The target is 5-formyltetrahydrofolate cyclo-ligase from Myxococcia.

Target sequence: MTFCVEFCLFQDKAPCVERCIHPNQRNRRFYMDIDVKGAKDALRQEMMTRRASISPEEATQAGLAICDQLAQLSYPREVVCSLYWSIKREIDAQPMLSFFAQRGATLCLPVTVSGTAPLLFRRWAPGDPLVKGGFGTRIPEASAPEMIPNVMIVPLLAFTRRGGRLGYGKGHFDRTIQGLRARGDVLVVGVAYAFQEVEVLPLEQTDEPLDWILTPQNMFNCRGEEEGGM

Starting minibinder: SIEDEYQQFVRDMRARARALGVSPRYVQRLLERAEREHFGPLFAELRELRALGGAAAEQIRAVEQRIRENIKINAYAISVKIIEEYERNQ

Predicted starting complex, target first:
Amino acid sequence: MTFCVEFCLFQDKAPCVERCIHPNQRNRRFYMDIDVKGAKDALRQEMMTRRASISPEEATQAGLAICDQLAQLSYPREVVCSLYWSIKREIDAQPMLSFFAQRGATLCLPVTVSGTAPLLFRRWAPGDPLVKGGFGTRIPEASAPEMIPNVMIVPLLAFTRRGGRLGYGKGHFDRTIQGLRARGDVLVVGVAYAFQEVEVLPLEQTDEPLDWILTPQNMFNCRGEEEGGM
Amino acid sequence: SIEDEYQQFVRDMRARARALGVSPRYVQRLLERAEREHFGPLFAELRELRALGGAAAEQIRAVEQRIRENIKINAYAISVKIIEEYERNQ
Repeated sequence: MTFCVEFCLFQDKAPCVERCIHPNQRNRRFYMDIDVKGAKDALRQEMMTRRASISPEEATQAGLAICDQLAQLSYPREVVCSLYWSIKREIDAQPMLSFFAQRGATLCLPVTVSGTAPLLFRRWAPGDPLVKGGFGTRIPEASAPEMIPNVMIVPLLAFTRRGGRLGYGKGHFDRTIQGLRARGDVLVVGVAYAFQEVEVLPLEQTDEPLDWILTPQNMFNCRGEEEGGM
Repeated sequence: SIEDEYQQFVRDMRARARALGVSPRYVQRLLERAEREHFGPLFAELRELRALGGAAAEQIRAVEQRIRENIKINAYAISVKIIEEYERNQ
């Protein structure tokens, strides 16, 4: 039996944890010697090492291929799309920025407010100025209007096909997604290279699942399924 | 040595399977997959770098560290799969 303890069931807005596995009480001792933090840190480092070998041309080709996948999704009538400014050989966001801009979407970029606070989003269009933000990011000027996205494109370091993700460990996206889902519908799409897929992620507690994960080659629908598969 | 660390990881996974009554054949398949996908290529790279001698010392240390990281990743993943197999068999 494939089992998700305490069941994170798909409802309209309810998050679903694709690999939500918690030790049951009779098996807790078997999990006590598993180094979850060490495994998370090692997986982050391994994925950064593998990603570092991606050329800029490969990162751009991946972004273009992701656009073909994005064209297959269903969108709200008026799209406000959050993207990212690529760092460290992340999939090149430029093709995706163009994809949404050409389709009349309002674009925004995330801005770190403080330590663990949810992200802020500011409008940005191709050609608008960017300034330095935290962690080597580029962000819109402080005068740019704040936005509330209904589509989010998020980068990640590792994923499972059921919507689990490993990020950089700050939790900004998790808290932001949780807040946006509490306010209304938002489509959350993770983008990744195929090599970032894993079968098992170290335990995820209150992480918000993705709705879709797109690689250059595949689309994974992470939500909307009935419970009860065997 | 890094080879000793790798062999200890293999022994630890086999010991976990024995403690939970999980089939040795199941664990062997998990370990063979990990060797094929991760450790075989890394040890092959290490072997090539060692043939270059002292000029490759930094690269040798980098590959050894990558092997250690993959031990942690796979120890976690295989341990979870062993426990899940035990639970399926209850």

Every structure here is modeled rather than measured, so read each effect on binding as a prediction.

## Variant 1: positions 73 and 76

We begin on the binder's third helix with Ile73His and Tyr76Met, and the predicted effect is strongly unfavorable for binding. In the starting design, our running best, Ile73 packs against the target's Ala42, Leu43 and Glu46, while Tyr76 lies across its Ile34, Val36, Ala39, Val200 and Pro202. The variant cannot be placed on the target with confidence. That surface is mostly nonpolar, so a polar histidine and the loss of a broad ring could each be costly.

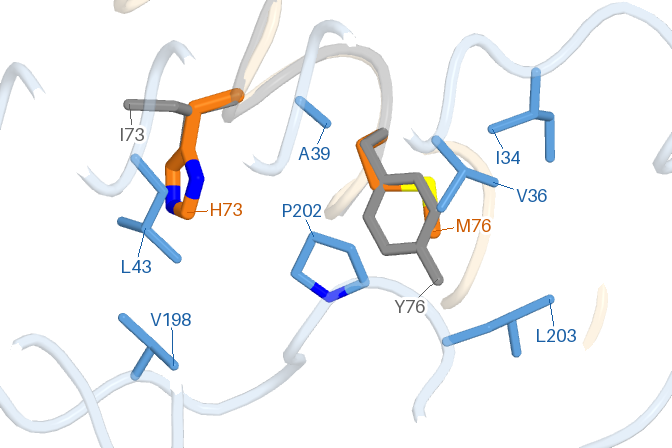
Ile73His and Tyr76Met are laid onto the earlier pose, with old side chains gray, new ones orange, and target residues including Ile34, Val36, Leu43 and Pro202 blue. Dashes in these pictures mark polar contacts in a single prediction; the text follows the consensus of the predictions, so the two can differ.

## Variant 2: positions 69 and 76

The Glu69Arg and Tyr76Asn edits are predicted to hurt binding badly, and again no reliable pose emerges. The binder's Glu69 rests on the target's Ala42 and Gln45, close to the like charge of Glu46, so arginine looks reasonable on paper. But asparagine is small and polar, a poor substitute for tyrosine on a greasy patch. I suspect position 76, though neither of its replacements is tested alone.

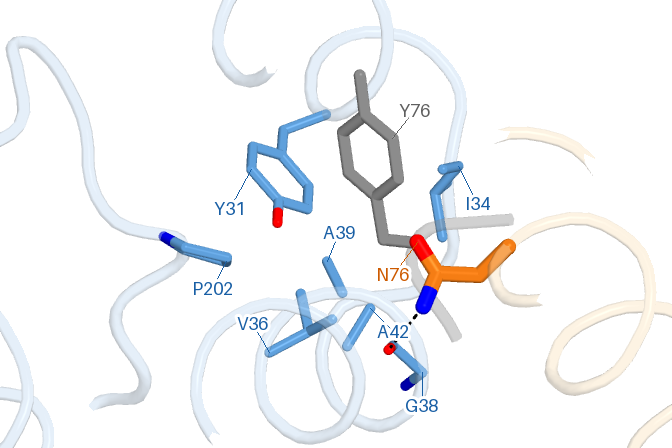
Tyr76Asn is shown with the target's Ile34, Val36, Ala39 and Pro202.

## Variant 3: positions 70 and 72

With Asn70Ser and Lys72Ala, predicted affinity is far lower than for the running best. The binder's Asn70 hydrogen-bonds to the target's Glu46, whereas serine finds no lasting partner. Lys72 packs on the target's Ala42, which alanine only grazes. The binder's Arg66 also loses its salt bridge to Glu46 and its packing on Thr49, so shortening these side chains seems to loosen this stretch of helix.

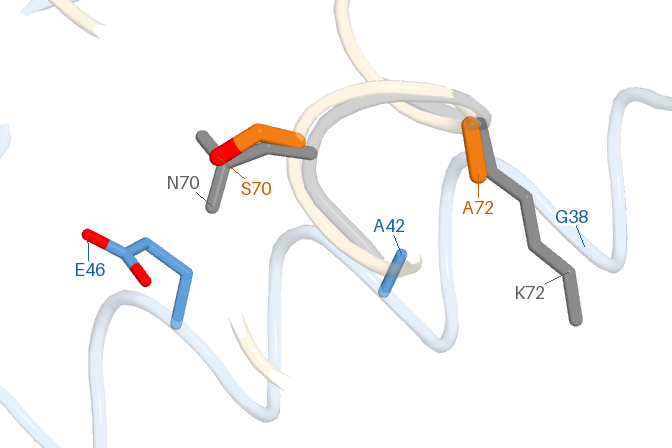
Lys72Ala and Asn70Ser are shown with the target's Gly38, Ala42 and Glu46.

## Variant 4: position 38

For His38Asp, on the second helix, the computed effect is about neutral for binding. The histidine has no steady partner, and the aspartate forms a salt bridge with the target's Arg50. Why no gain? Perhaps the attraction only repays the cost of taking water away from the charges. We keep histidine.

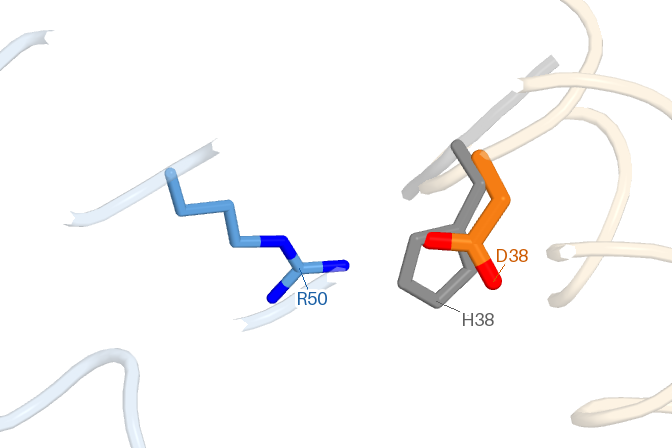
His38Asp is shown with the target's Arg50.

## Variant 5: positions 84 and 87

The Glu84Asp and Glu87Gly edits, late in the third helix, are predicted to hurt binding. Position 84 only brushes the target either way, first at Ile21 and then at Lys13. Glycine gives up the hydrogen bond and packing that Glu87 has with the target's Asn27. The binder's Arg16 also loses its salt bridge to the target's Asp33, and Tyr86 comes off the target's Phe30. These losses may add up, but we cannot divide them between the edits.

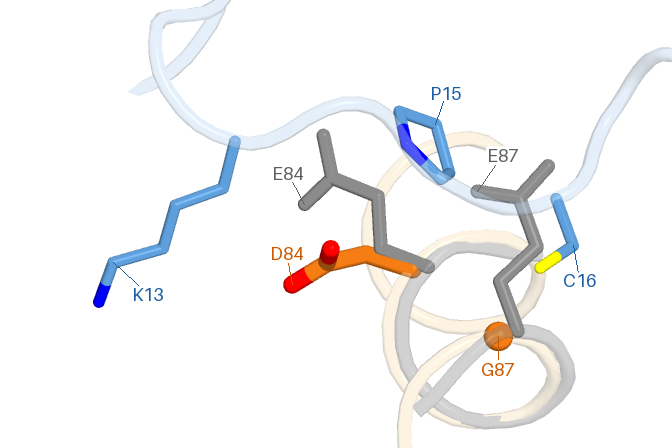
Glu84Asp and Glu87Gly are shown near the target's Lys13, Pro15 and Cys16, with the old binder laid onto the new pose.

## Variant 6: positions 33 and 86

With Arg33Lys and Tyr86Phe, predicted affinity is higher than for the running best. On the second helix, lysine keeps arginine's salt bridge to the target's Glu199. Phe86 lacks the steady contact that tyrosine has with the target's Phe30. Meanwhile, the binder's Arg16 loses its salt bridge to the target's Asp33, and Glu87 stops packing on the target's Asn27. The contacts do not explain this gain. Both edits go into the new running best.

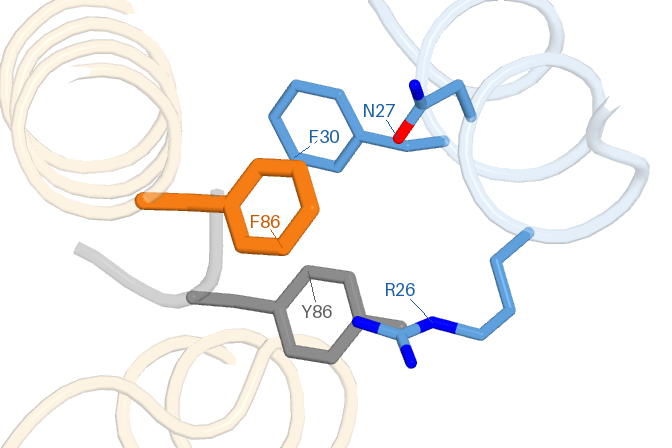
Tyr86Phe is shown with the target's Arg26, Asn27 and Phe30.

## Variant 7: positions 20 and 33

For Leu20Tyr and Lys33Asp, the predicted effect is strongly unfavorable, with no trustworthy pose. Leu20, on the first helix, has no steady target contact in the running best, and tyrosine adds bulk there. Aspartate puts a negative charge where Lys33 pairs with the target's Glu199. Repulsion is a plausible cause, although the tyrosine may contribute.

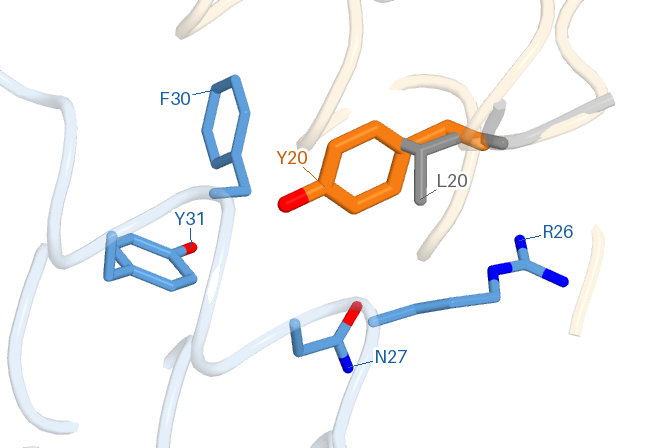
Leu20Tyr is laid onto the earlier pose near the target's Arg26, Asn27, Phe30 and Tyr31.

## Variant 8: positions 83 and 87

The Ile83Asn and Glu87Lys edits are expected to hurt binding severely. The binder's Ile83 packs on the target's Phe30 and Tyr31, but asparagine just skims Ile34, and the binder shifts. Glu87 has only a faint contact with the target's Asn27, and lysine has no steady one. Losing a nonpolar side chain against those rings seems the likelier cost.

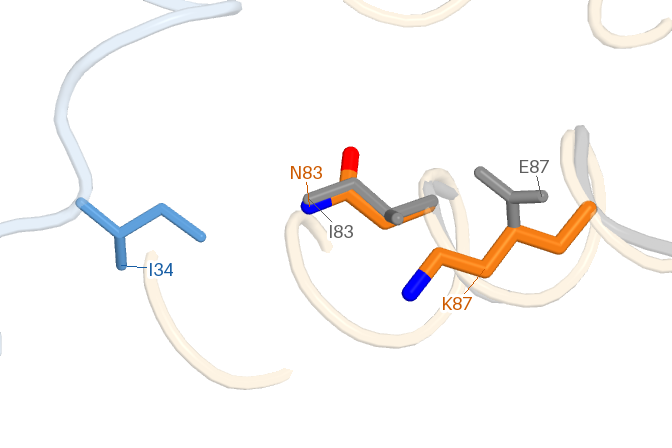
Ile83Asn and Glu87Lys are shown with the target's Ile34, the old binder laid onto the new pose.

## Variant 9: position 81

With Lys81Gly, on the third helix, predicted affinity is higher than for the running best. Notice what we give up: lysine forms a salt bridge with the target's Glu199 and packs on Val200, while glycine hardly reaches Arg19. Elsewhere, the binder's Ile83 leaves the target's Phe30. In exchange, Arg16 packs on the target's Ile34, Tyr76 hydrogen-bonds to the backbone of its Ile21, and Val80 packs on its Cys20. Removing the long side chain may let the helix settle against that loop. Gly81 joins the running best.

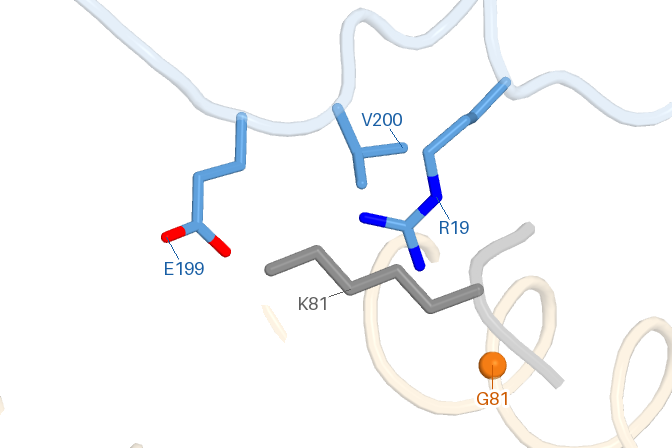
Lys81Gly is shown with the target's Arg19, Glu199 and Val200.

## Variant 10: positions 33 and 84

For Lys33Glu and Glu84Asp, the computed effect is strongly unfavorable, and the pose is uncertain. Both edits touch salt bridges: the binder's Lys33 pairs with the target's Glu199, and Glu84 now pairs with the target's Arg19. One edit reverses a charge and the other shortens its reach. As in variant 7, an acid at 33 accompanies a large loss, which suggests that this position needs to stay positive.

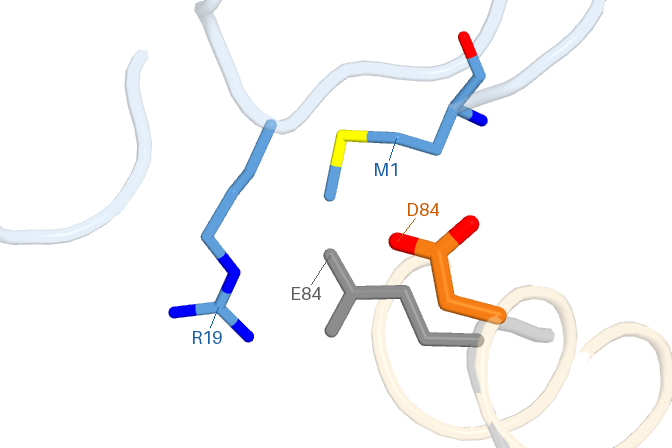
Glu84Asp is laid onto the earlier pose near the target's Met1 and Arg19.

## Variant 11: positions 66 and 79

The Arg66Gln and Ser79Thr edits, both on the third helix, are predicted to hurt binding badly. Arg66 forms a salt bridge with the target's Glu46 and packs on Thr49, despite the like charge of Arg50 nearby. Ser79 sits against the target's Ile34. Glutamine removes a charge and threonine adds a branch, but without a dependable pose we cannot see which matters.

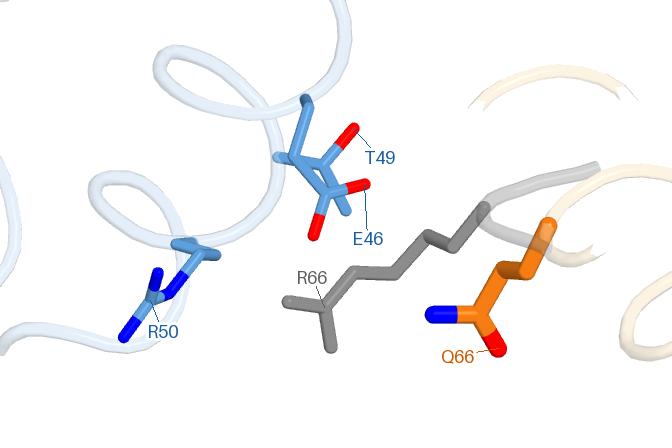
Arg66Gln is shown with the target's Glu46, Thr49 and Arg50.

## Variant 12: position 16

With Arg16Ile, on the first helix, predicted affinity falls far below the running best. Arginine hydrogen-bonds to the backbone of the target's Phe30 and packs on Ile34. Isoleucine, whose side chain cannot make that bond, lands on the target's Met32 in a shifted pose. The binder's Tyr76 and Val80 also lose contacts with the target's Ile21 and Arg19, respectively. Arginine's reach and polar tip seem to help position the whole binder.

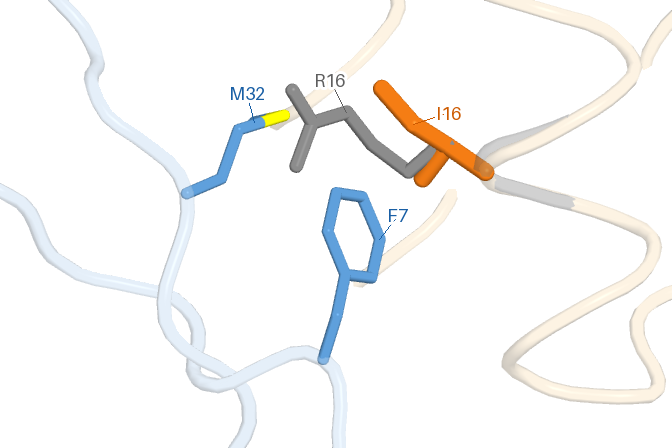
Arg16Ile is shown with the target's Phe7 and Met32, the old binder laid onto the new pose.

## Variant 13: positions 72 and 86

For Lys72Phe and Phe86Tyr, the predicted effect is strongly unfavorable, and no convincing pose appears. The binder's Lys72 lies on the target's Ala42, where a rigid ring may fit less well than a flexible chain. Phe86 by now packs on the target's Phe30, and tyrosine restores the starting design's hydroxyl. Either edit could be responsible.

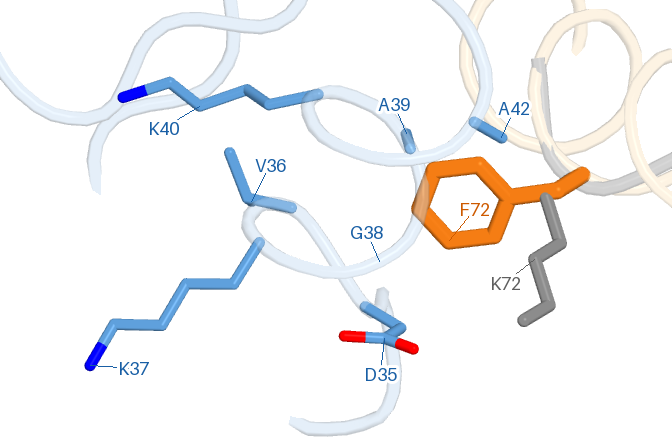
Lys72Phe is laid onto the earlier pose near the target's Gly38, Ala39 and Ala42.

## Variant 14: position 66

The Arg66Lys edit is predicted to hurt binding severely. The charge is unchanged, yet the model can no longer place the binder reliably. Arginine's longer reach and flat, hydrogen-bonding tip may be what let it engage the target's Glu46 while lying on Thr49. That would fit the glutamine result too.

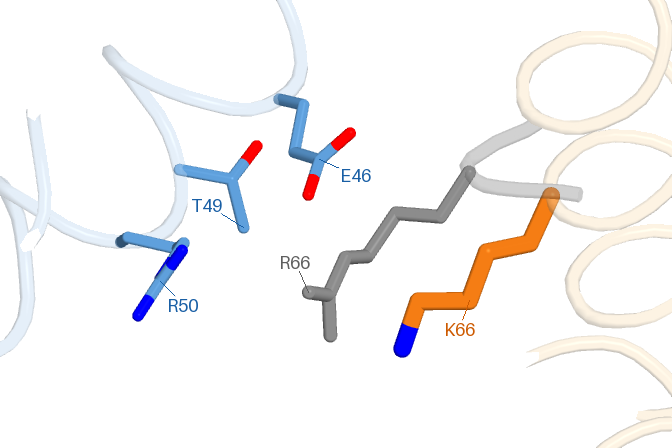
Arg66Lys is shown with the target's Glu46, Thr49 and Arg50.

## Variant 15: positions 84 and 86

With Glu84Asp and Phe86Leu, predicted affinity is far lower than for the running best. Both residues find new partners as the pose shifts: the salt bridge from 84 moves from the target's Arg19 to Arg28, and the packing from 86 moves from its Phe30 to Tyr31. The binder's Arg16 and Tyr76 lose their hydrogen bonds to the target's backbone. The substitute contacts apparently cannot make up for the displaced interface.

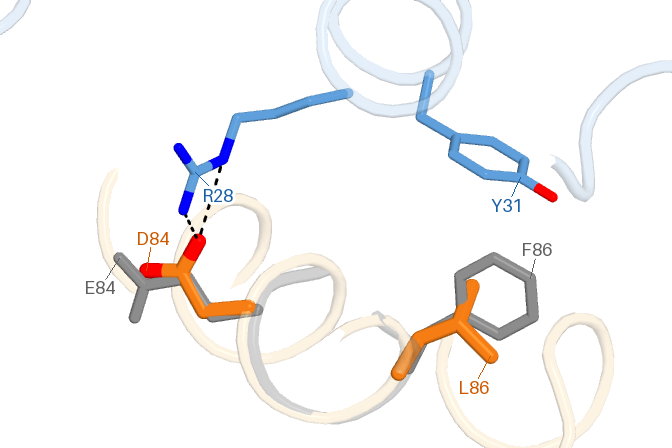
Glu84Asp and Phe86Leu are shown with the target's Arg28 and Tyr31, the old binder laid onto the new pose.

## Variant 16: positions 45 and 83

For Glu45Arg and Ile83Trp, the predicted effect is favorable for binding. Position 45, on the second helix, has no steady target contact either way. Ile83 packs on the target's Ile21 and Tyr31, whereas tryptophan spreads across Ile21, Arg26, Asn27 and Phe30. The binder's Ser79 and Arg16 gain packing on Phe30. Arg16 also leaves the target's Ile34 and moves its backbone hydrogen bond to the target's Asp33, while Tyr76 loses its bond to Ile21. The broad ring is the natural explanation, but it is not tested alone. Both edits enter the running best.

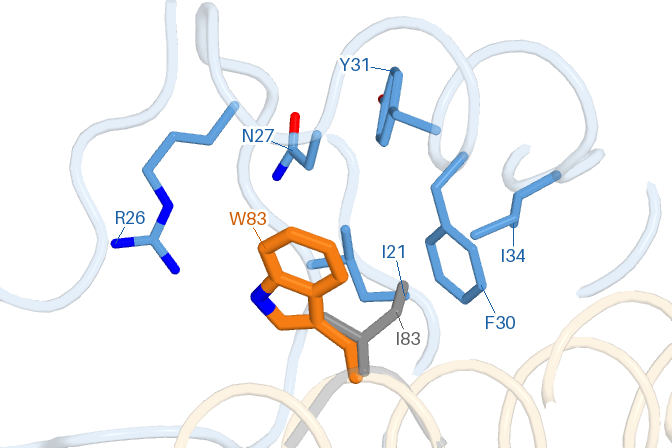
Ile83Trp is shown with the target's Ile21, Arg26, Asn27, Phe30 and Tyr31.

## Variant 17: position 81

The Gly81Lys edit is predicted to hurt binding badly. Where glycine only brushes the target's Arg19, lysine regains its salt bridge to Glu199 and its packing on Val200. But the binder shifts, its Arg16 and Leu20 come off the target's Phe30, and Arg16 loses its backbone hydrogen bond. Together with variant 9, this suggests that lysine's local contacts come at the expense of the overall fit.

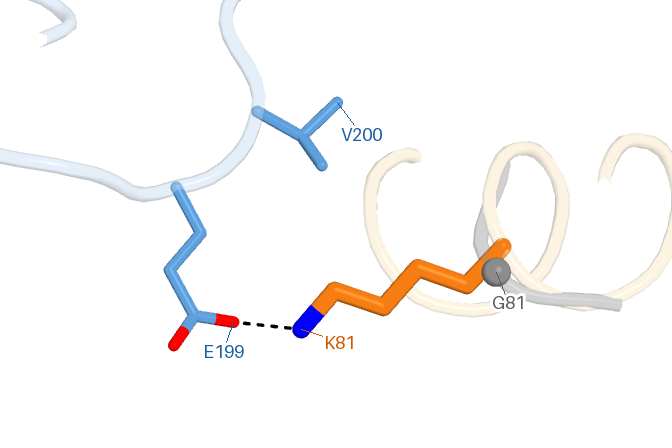
Gly81Lys is shown with the target's Glu199 and Val200, the old binder laid onto the new pose.

## Variant 18: positions 70 and 79

With Asn70Asp and Ser79Thr, predicted affinity is far lower than for the running best. Aspartate loses asparagine's hydrogen bond to the target's Glu46, plausibly because the acids repel, and the binder's Arg66 slips off Thr49. Threonine keeps serine's packing on the target's Phe30 and Ile34 and adds Tyr31, while the binder's Arg16 moves its backbone bond back to Phe30. Position 70 looks the likelier culprit, though threonine also appears in the unfavorable variant 11.

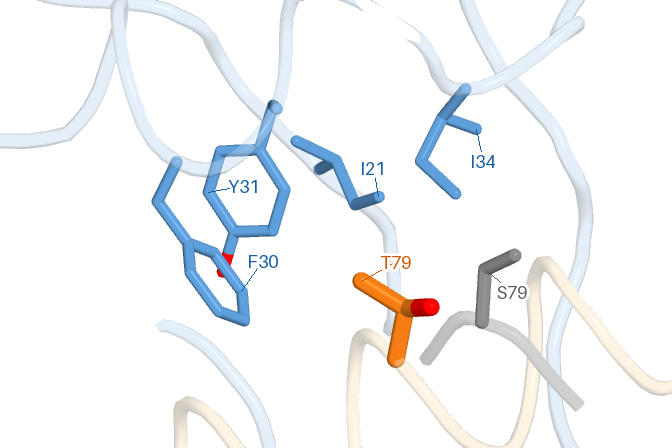
Ser79Thr is shown with the target's Ile21, Phe30, Tyr31 and Ile34.

## What the predictions favor

The best design overall is variant 16, carrying Arg33Lys, Glu45Arg, Lys81Gly, Ile83Trp and Tyr86Phe. It is predicted to bind far better than the start, with a confidently modeled interface.

Final sequence: SIEDEYQQFVRDMRARARALGVSPRYVQRLLEKAEREHFGPLFARLRELRALGGAAAEQIRAVEQRIRENIKINAYAISVGIWEEFERNQ

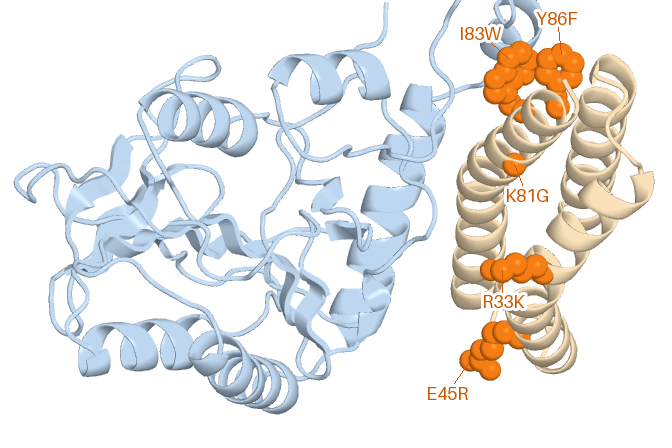
The final complex shows the target in pale blue and the binder in pale orange, with side chains that differ from the start as orange spheres.

So what does this target want? The predictions favor a third helix that lays nonpolar side chains along it: Ile73 on the target's Ala42 and Leu43, Tyr76 across the patch from Ile34 to Pro202, Val80 between Val200 and the loop around Cys20, and a broad ring at 83 against Ile21 and Phe30. Around that core, they favor Arg66 and Asn70 facing the target's Glu46, Lys72 on its Ala42, Arg16 reaching its backbone, a positive residue at 33 for its Glu199, and Glu84 for its Arg19. At 81, they prefer glycine to lysine.

The clearest warnings, from single edits, are against lysine at 66 or 81 and isoleucine at 16. Paired edits also argue against acids at 33 or 70, aspartate at 84, and giving up nonpolar bulk at 73, 76 or 83. Above all, the predictions favor a well-seated binder over one that adds a salt bridge and disturbs the rest of the interface.